Binding TcrA from Lactobacillus helveticus with a nanobody: worked problems in interface chemistry

How does a small protein hold a surface that is greasy in one place and strongly acidic in the next? That is the chemical problem at this site on the transcriptional regulatory protein TcrA from Lactobacillus helveticus, of which the chain below may be a single domain. A helix offers aromatic and aliphatic side chains, which reward close, dry packing. Beside it, a loop rich in aspartate offers negative charge and exposed backbone, which reward hydrogen bonds or positive charge. The binder is a nanobody, a single antibody domain that reaches its target mostly through three loops, CDR1, CDR2 and CDR3. Every structure and every outcome here is computed, not measured, so read each statement about binding as a prediction.

Target sequence: MTKPFSLKELLTRLRSKERRQDDFTPNEVSIGDVILNVSEQELVSHNSIRLNGQETQLMDYFILNEGKELSTEELLSHVWKNDEDANSDVVWIYVSYLRQKLQSIQSTITIDGIKGGNYQLVK

Starting binder sequence: QVQLQESGGGLVQAGGSLRLSCAASGSSISDYIMGWYRQAPGKQRELVAVINSEMTIYADSVKGRFTISRDNAKNTVYLQMDSLRPEDTAVYYCNALGGYDSTKRYWGQGTQVTVSS

Predicted structure:
Amino acid sequence: MTKPFSLKELLTRLRSKERRQDDFTPNEVSIGDVILNVSEQELVSHNSIRLNGQETQLMDYFILNEGKELSTEELLSHVWKNDEDANSDVVWIYVSYLRQKLQSIQSTITIDGIKGGNYQLVK
Amino acid sequence: QVQLQESGGGLVQAGGSLRLSCAASGSSISDYIMGWYRQAPGKQRELVAVINSEMTIYADSVKGRFTISRDNAKNTVYLQMDSLRPEDTAVYYCNALGGYDSTKRYWGQGTQVTVSS
């Protein structure tokens, strides 16, 4: 489920982050036209959508590693480190939901990769 | 926190159809990624299909033959299996993933599906 953000509102948030350092947006990270609010579990671009905790952690890891190809094994060890039952299917499921959510908020950001392979966040 | 009970398994001829149900209690299925997995004798458990409020995902081996659906009012998830093949023979498990604890997975006890030629 999405709610609308105007382009002006998105740009205002991005400019505020650049000028204010950390005073107003703890645990926000950004890439391209996307803001992830980790504490609120919210992904924001032209619209916004809620994430669950695991989606939030996965998206955060992608943003922190922008430009890097991340293997399924690396994602399992860092994002699912406390879940010994997680496997390549779980990574693919969550990547697939993030892809849908990025599209639903009309972001230009995508995630490249095939099931069981390497994934990369692409601007 | 969620308990899952599968039903609808049985013996069916190849080419036939079967519908599995997964009744959930203790929590709403709308809070989870709900799914079906299967395990054939001597094989690892494999993903069949998952559903949340926004999309479905199917294993390649079942695309076009199986349909996952849910009824939030009955707190129940379904797997419609059409054009069944002997290789679909397995114990089918219902699964809930994600909820309030995004690392938790909850499993049903399984229901046997046997497809004879």

Residues are numbered sequentially along each chain, not by an antibody scheme. On the target, the helix includes V90, W92, I93, Y94, Y97, Q100 and K101, and the acidic loop includes D83 and D85. Each mutant below is compared with the running best, which at first is the starting binder.

Would you expect G98F + S102I, two replacements in CDR3 of the binder, to help it engage the target?

Result: No, the pair is predicted to hinder engagement, and the starting binder remains the running best. Neither the starting binder nor this mutant has a reliable modelled pose, so no contacts can be compared. Both replacements add hydrophobic bulk, but the model cannot say where that bulk goes, and the result stays unexplained.

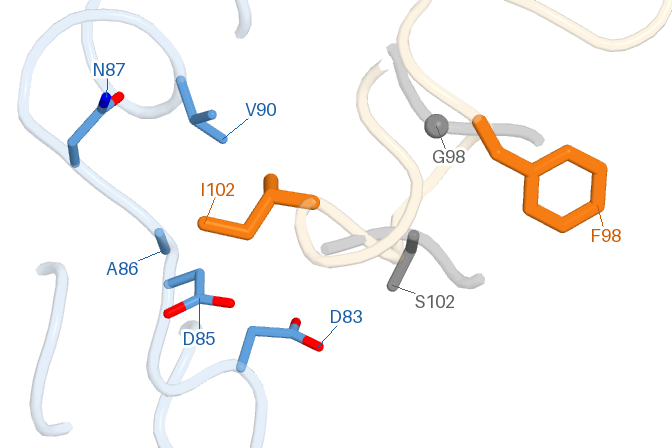
G98F + S102I, with the old side chains in gray, the new ones in orange and target residues D83, D85, A86, N87 and V90 in blue; the old binder is laid onto the new pose. Throughout, dashed lines are the polar contacts of just the one model drawn; the text follows the consensus of the predictions, so the two can differ.

If the binder carried N52W in CDR2, would its binding to the target get stronger?

Result: Yes, it is predicted to get stronger, and N52W joins the running best. There was no dependable pose before; now the binder's W52 lies against the target's N52, E55 and Y97, and its backbone hydrogen-bonds to Y97. A likely reason is that the large aromatic side chain gains far more contact with a surface containing a tyrosine than a small polar asparagine could.

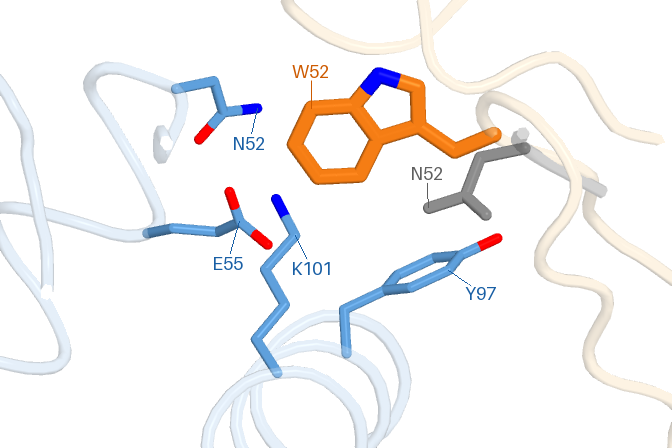
N52W, shown with target residues N52, E55, Y97 and K101.

Were the binder to carry I57V + G98R, one replacement in CDR2 and one in CDR3, how would it fare against the target relative to the running best?

Result: Likely far worse, by prediction, so the running best stands. I57 was packed against the target's W92, S96 and Y97, while G98 made only slight contact with Y94. In the mutant neither position has a trustworthy contact. Valine is slightly smaller than isoleucine and arginine brings bulk and charge, so either could contribute; tested together, they cannot be separated.

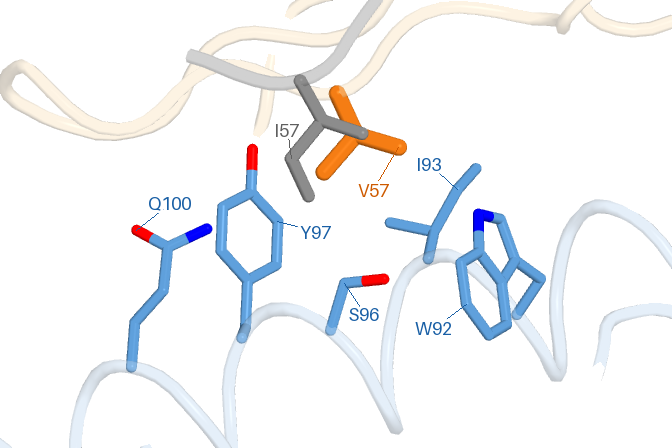
I57V, shown with target residues W92, I93, S96, Y97 and Q100.

Does V50R, in CDR2, improve complementarity at the interface with the target?

Result: No, binding is predicted to worsen greatly, and V50 is kept. The valine sits against the target's I93 and Y97, and with arginine the defined pose is lost. The probable reason is that a long, charged side chain is a poor substitute for a compact hydrophobic one between an isoleucine and a tyrosine.

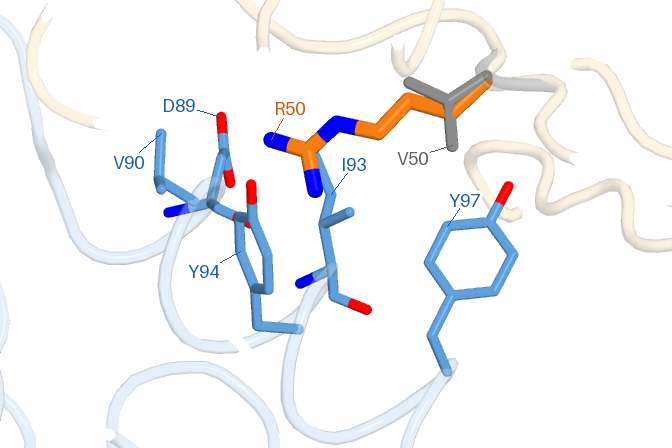
V50R, laid onto the earlier design's pose, with target residues D89, V90, I93, Y94 and Y97.

We are trying to decide which designs to keep, so may I ask whether the W52D + M55Y + T56S variant, all in CDR2, should bind the target worse than the running best?

Result: No, about the same is predicted, and the running best is left unchanged. D52 gives up the tryptophan's packing on the target's N52 and E55 but keeps contact with Y97, including the backbone hydrogen bond. Y55 likewise keeps its backbone bond to Y97 and its packing on Y97 and Q100, losing only K101. S56, like T56, just grazes Q100. The surviving backbone bonds may help explain the small net effect, though opposing effects could also cancel.

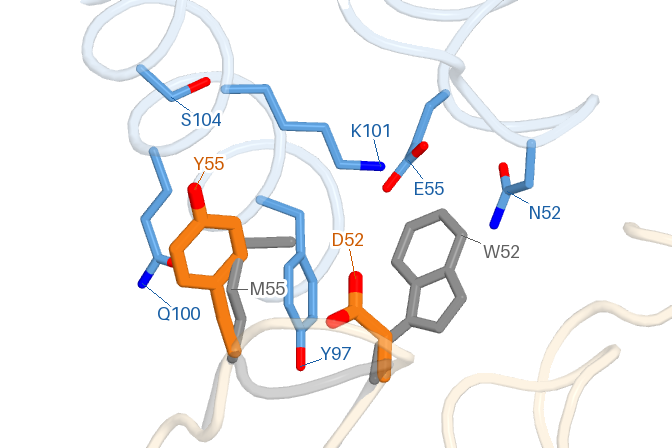
W52D + M55Y, shown with target residues N52, E55, Y97, Q100, K101 and S104.

Does D101G + R105Q, both in CDR3, give this binder better affinity for the target than the running best has?

Result: Yes, better affinity is predicted, and both replacements are carried forward. R105 had a salt bridge with the target's D83 and packed on D85. Q105 keeps the packing and trades the salt bridge for a side-chain hydrogen bond to the backbone of D85. Position 101 has no lasting target contact before or after. Elsewhere, the binder's Y37 now packs on D89, while Y100 leaves the target's N52. Perhaps a neutral, polar side chain serves here as well as a charged one, but the gain belongs to the pair.

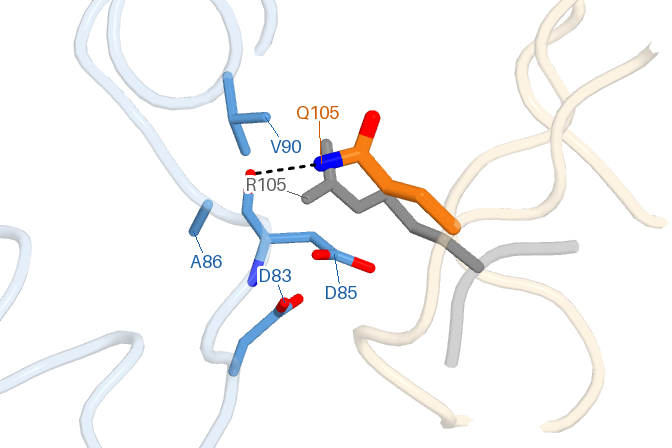
R105Q, shown with target residues D83, D85, A86 and V90.

Would you expect M55Y, now alone in CDR2, to help this binder engage the target?

Result: No, it is predicted to hinder engagement severely, so M55 stays. The contacts give little warning: Y55 keeps the backbone hydrogen bond to the target's Y97 and the packing on Y97, Q100 and K101, and even adds I49. The bulkier, more rigid ring may fit less comfortably than flexible methionine, but that is only a guess. The same replacement was tolerated earlier alongside two others and before the CDR3 changes, so its cost seems to depend on its surroundings.

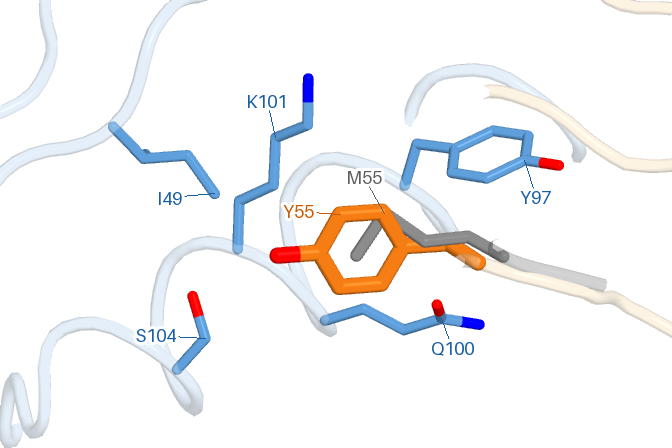
M55Y, shown with target residues I49, Y97, Q100, K101 and S104.

If the binder carried I33L in CDR1 and T56M in CDR2, would its binding to the target get stronger?

Result: No, I33L + T56M is predicted to weaken it greatly, and the running best is unchanged. I33 packs on the target's I93, Y94 and Y97, and the backbone of T56 hydrogen-bonds to Q100; neither contact can be relied on in the mutant. Leucine is as greasy as isoleucine but branches differently, so shape may matter at position 33. The larger methionine at 56 could equally be to blame.

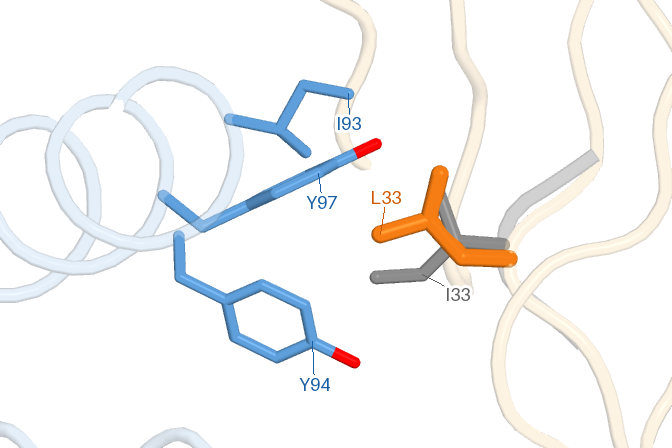
I33L, shown with target residues I93, Y94 and Y97.

Were the binder to carry I29V + G98Y, in CDR1 and CDR3, how would it fare against the target relative to the running best?

Result: Likely better, by prediction, and both replacements are kept. Neither new side chain has a lasting contact with the target, and G98 had only brushed Y94. The changes lie elsewhere: T103 gains a backbone hydrogen bond to D83 and packs on D85, and Y100 packs on the target's N52, while the binder's L97 loses its packing on Y94. The benefit may therefore be indirect, through the shape of the loop, but the contacts do not prove it.

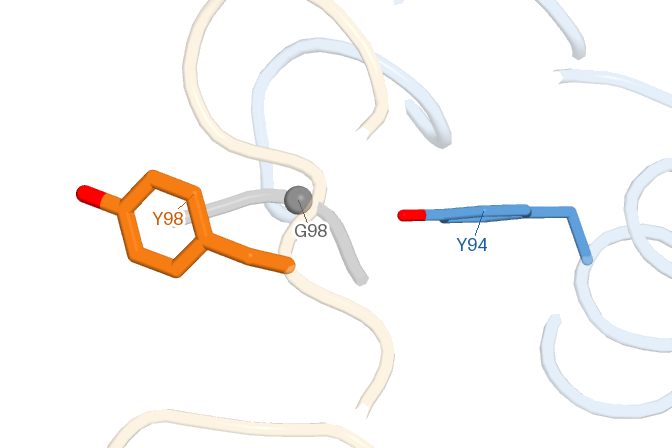
G98Y, shown with target residue Y94.

Does I33V + Y58F + L97I, one replacement in each CDR, improve complementarity at the interface with the target?

Result: No, binding is predicted to worsen greatly, and none of the three is kept. V33 holds on to the target's Y97 but loses I93 and Y94. I97 only skims V90 and I93, where L97 had packed firmly. F58 touches W92 as lightly as Y58 did. A new backbone bond from G99 to the target's N52 does not make up the difference. Thinner hydrophobic packing is a reasonable explanation, without saying which replacement costs most.

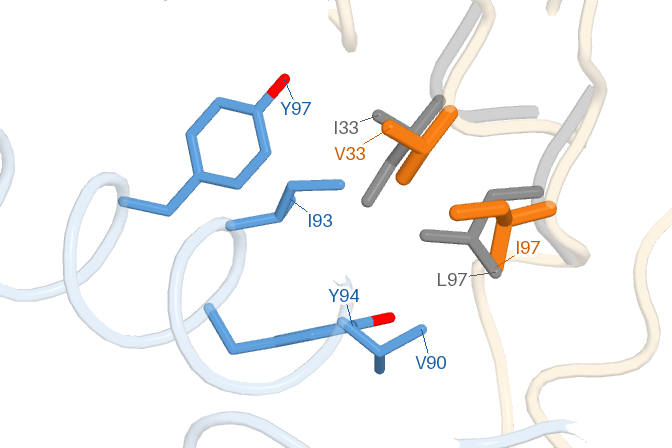
I33V + L97I, shown with target residues V90, I93, Y94 and Y97.

We are trying to decide which designs to keep, so may I ask whether the S53G + G99K + S102I variant, changed in CDR2 and CDR3, should bind the target worse than the running best?

Result: No, it is predicted to bind better, and all three replacements are carried forward. The clearest new contact is a hydrogen bond from the backbone of K99 to the target's N52. S53 had merely touched the target's M1, and G53 has no steady contact; I102 touches D83 as lightly as S102 did. Lysine's positive charge may suit a site rich in acids, though no salt bridge is seen. S102I also appeared in the first, weaker mutant, so its value seems to depend on context.

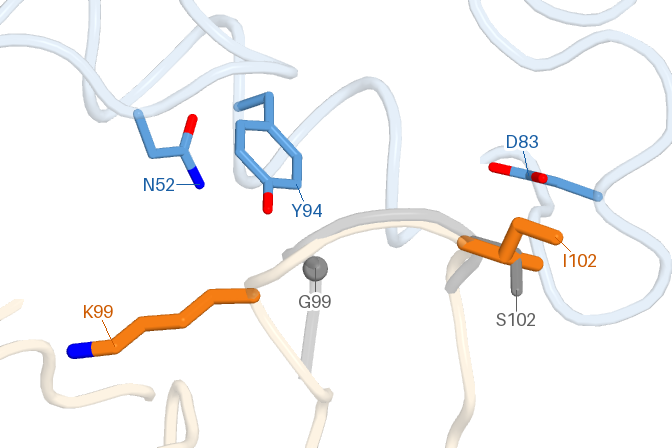
G99K + S102I, shown with target residues N52, D83 and Y94.

Does I51L + T56S, both in CDR2, give this binder better affinity for the target than the running best has?

Result: No, about equal affinity is predicted, and the running best stays as it is. L51 touches Y97 as lightly as I51 did, and S56 keeps the backbone hydrogen bond to Q100. Elsewhere T103 gains a hydrogen bond to W80 and I33 loses its packing on Y97. The likely reason for so little change is that both replacements are conservative, and the one firm contact at these positions comes from backbone.

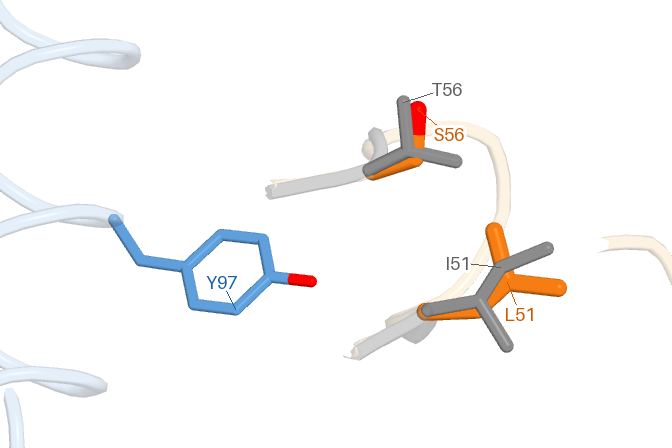
I51L + T56S, shown with target residue Y97.

Would you expect Y98G, which returns one CDR3 position to its original residue, to help the binder engage the target?

Result: No, it is predicted to hinder engagement, and Y98 is retained. Oddly, G98 brushes the target's Y94, whereas Y98 has no steady contact at all. T103 again gains W80 and I33 again loses Y97, but the previous mutant showed the same two shifts at no predicted cost, so they are a weak explanation. Glycine's extra flexibility may loosen the loop. Here the replacement stands alone, so the preference for tyrosine over glycine is isolated.

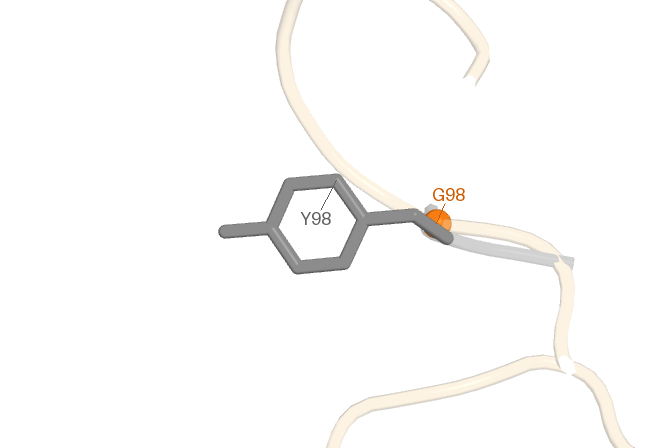
Y98G, with no target residue close enough to be drawn.

If the binder carried T103S + Q105D in CDR3, would its binding to the target get stronger?

Result: No, it is predicted to weaken greatly, and the running best stands. T103 hydrogen-bonds to D83 and packs on D83, D85 and A86; Q105 bonds to D85 through both its backbone and its side chain. No dependable contact survives at either position. An acidic side chain facing an acidic loop should be repelled, which is a plausible cause, although the loss of threonine's methyl group may add to it.

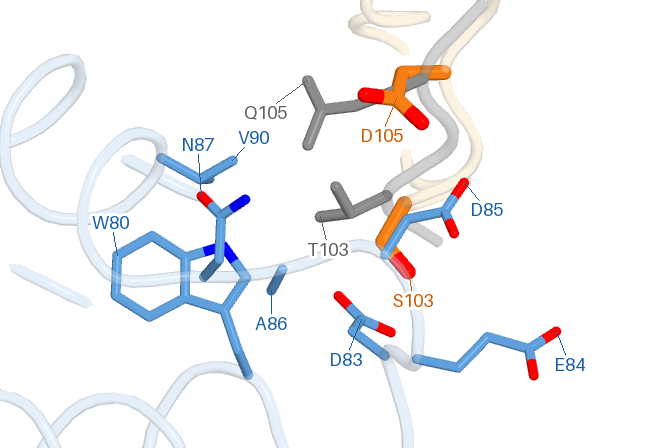
T103S + Q105D, laid onto the earlier design's pose, with target residues W80, D83, E84, D85, A86, N87 and V90.

Were the binder to carry T103S + Q105Y, in the same CDR3 stretch, how would it fare against the target relative to the running best?

Result: Likely far worse, by prediction, so T103 and Q105 both stay. S103 keeps a hydrogen bond to D83 but loses the packing. Y105 packs on D85 and V90 but gives up both of glutamine's hydrogen bonds to D85. Contacts from I33 to Y97 and from Y37 to D89 also go. Apparently the added aromatic surface does not repay the lost polar contacts, though the two replacements are not separated.

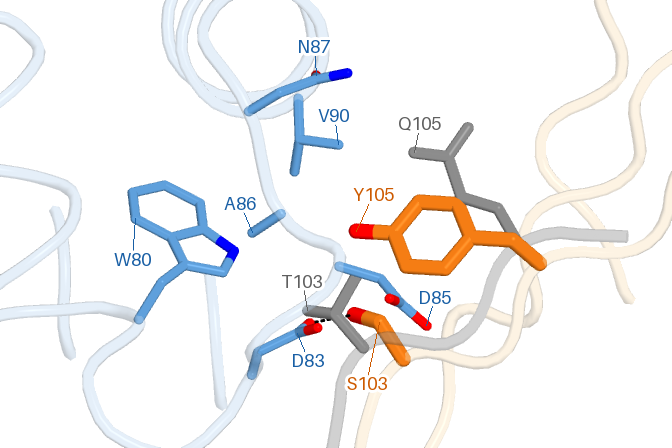
T103S + Q105Y, shown with target residues W80, D83, D85, A86, N87 and V90.

Does I57T + T103M, one replacement in CDR2 and one in CDR3, improve complementarity at the interface with the target?

Result: No, binding is predicted to worsen greatly, and neither replacement is kept. I57 packs on W92, S96 and Y97, and T103 bonds to D83; the mutant shows no reliable contact at either place. Each replacement seems mismatched to its neighbors: a polar threonine where greasy packing was, and a methionine without a hydroxyl where hydrogen bonding was. Their shares of the loss are unknown.

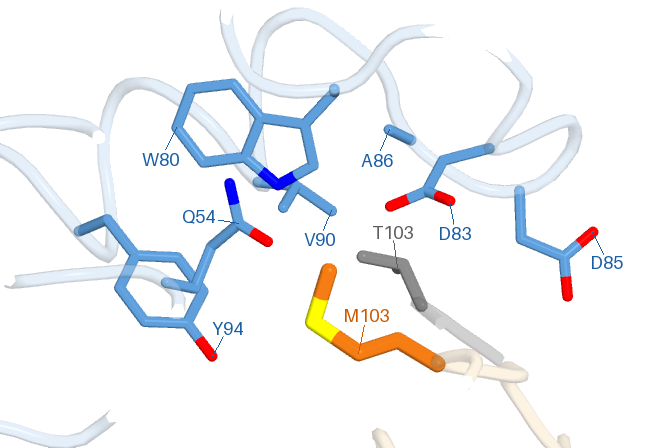
T103M, laid onto the earlier design's pose, with target residues Q54, W80, D83, D85, A86, V90 and Y94.

We are trying to decide which designs to keep, so may I ask whether the T103K + K104N variant, changed in CDR3, should bind the target worse than the running best?

Result: Yes, far worse is predicted, and the running best is unchanged. On paper the new contacts look attractive: K103 forms a salt bridge with D85, and N104 hydrogen-bonds to D83, where K104 had only grazed D85. What disappears is T103's bonding to D83 and its packing on D83, D85 and A86. It seems that charge attraction does not replace that compact fit, though the pair cannot be split.

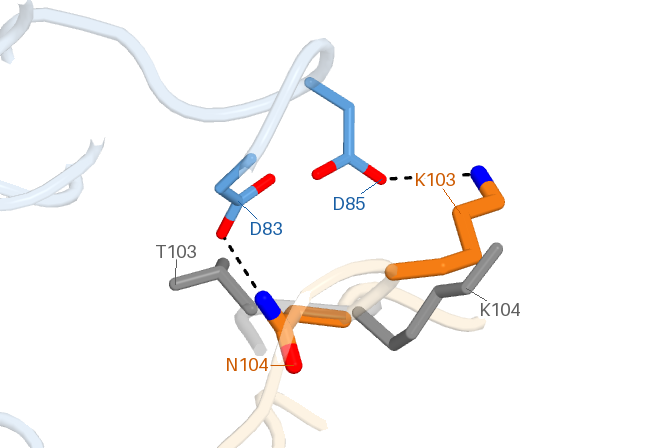
T103K + K104N, with the old binder laid onto the new pose and target residues D83 and D85 shown.

Does I33F, alone in CDR1, give this binder better affinity for the target than the running best has?

Result: No, poorer affinity is predicted, and I33 stays. F33 still packs on I93, Y94 and Y97, so the direct contacts do not explain the loss. Elsewhere, W52 shifts from the target's N52 to K101, I57 gains I93, and the backbone bond from Q105 to D85 is lost. Perhaps the larger ring crowds its neighbors and disturbs the rest of the interface.

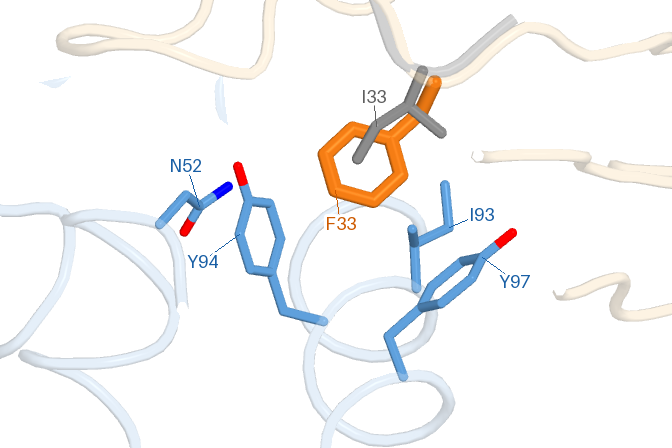
I33F, shown with target residues N52, I93, Y94 and Y97.

The overall best is therefore the running best as it stood after S53G + G99K + S102I. It carries those three with N52W, D101G, R105Q, I29V and G98Y, and is predicted to bind far better than the starting binder, with a confidently modelled interface.

Final binder sequence: QVQLQESGGGLVQAGGSLRLSCAASGSSVSDYIMGWYRQAPGKQRELVAVIWGEMTIYADSVKGRFTISRDNAKNTVYLQMDSLRPEDTAVYYCNALYKYGITKQYWGQGTQVTVSS

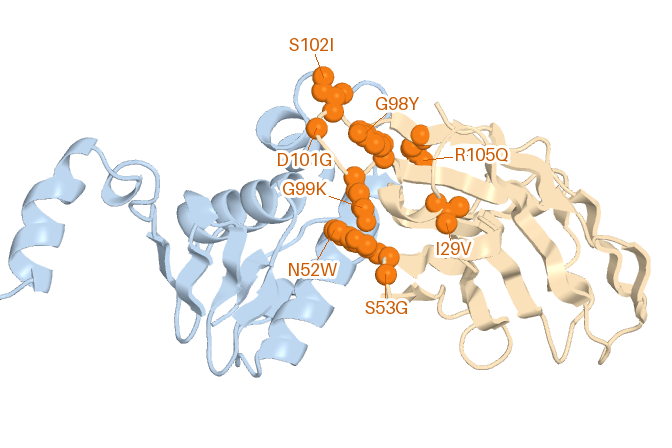
The whole final complex, with the target in pale blue, the binder in pale orange and the side chains that differ from the start as orange spheres.

What, then, does this target want from a binder? Toward the helix, the predictions favor compact hydrophobic side chains: I33, V50 and I57 in CDR2 and CDR1, helped by L97 in CDR3 and L47 in the framework. V50R and I33F are the clean tests, and both are predicted to hurt; the other changes at 33, and all those at 57 and 97, also fared badly, but always in company. W52 adds broad aromatic contact, though aspartate there was tolerated within a triple mutant. Methionine is the safer choice at 55, given the large predicted loss from M55Y alone. Position 56 accepts serine, since its bond to Q100 comes from backbone.

Toward the acidic loop, the predictions favor small, neutral, hydrogen-bonding side chains: threonine at 103 and glutamine at 105. Serine, methionine and lysine at 103, and aspartate and tyrosine at 105, appeared only in mutants predicted to be far worse, again never alone. Y98 is preferred to glycine for reasons the contacts do not show. Avoid charge in the greasy patch and added acid beside the aspartates, and do not assume that a new salt bridge, or a larger ring, will pay for a close fit that is lost.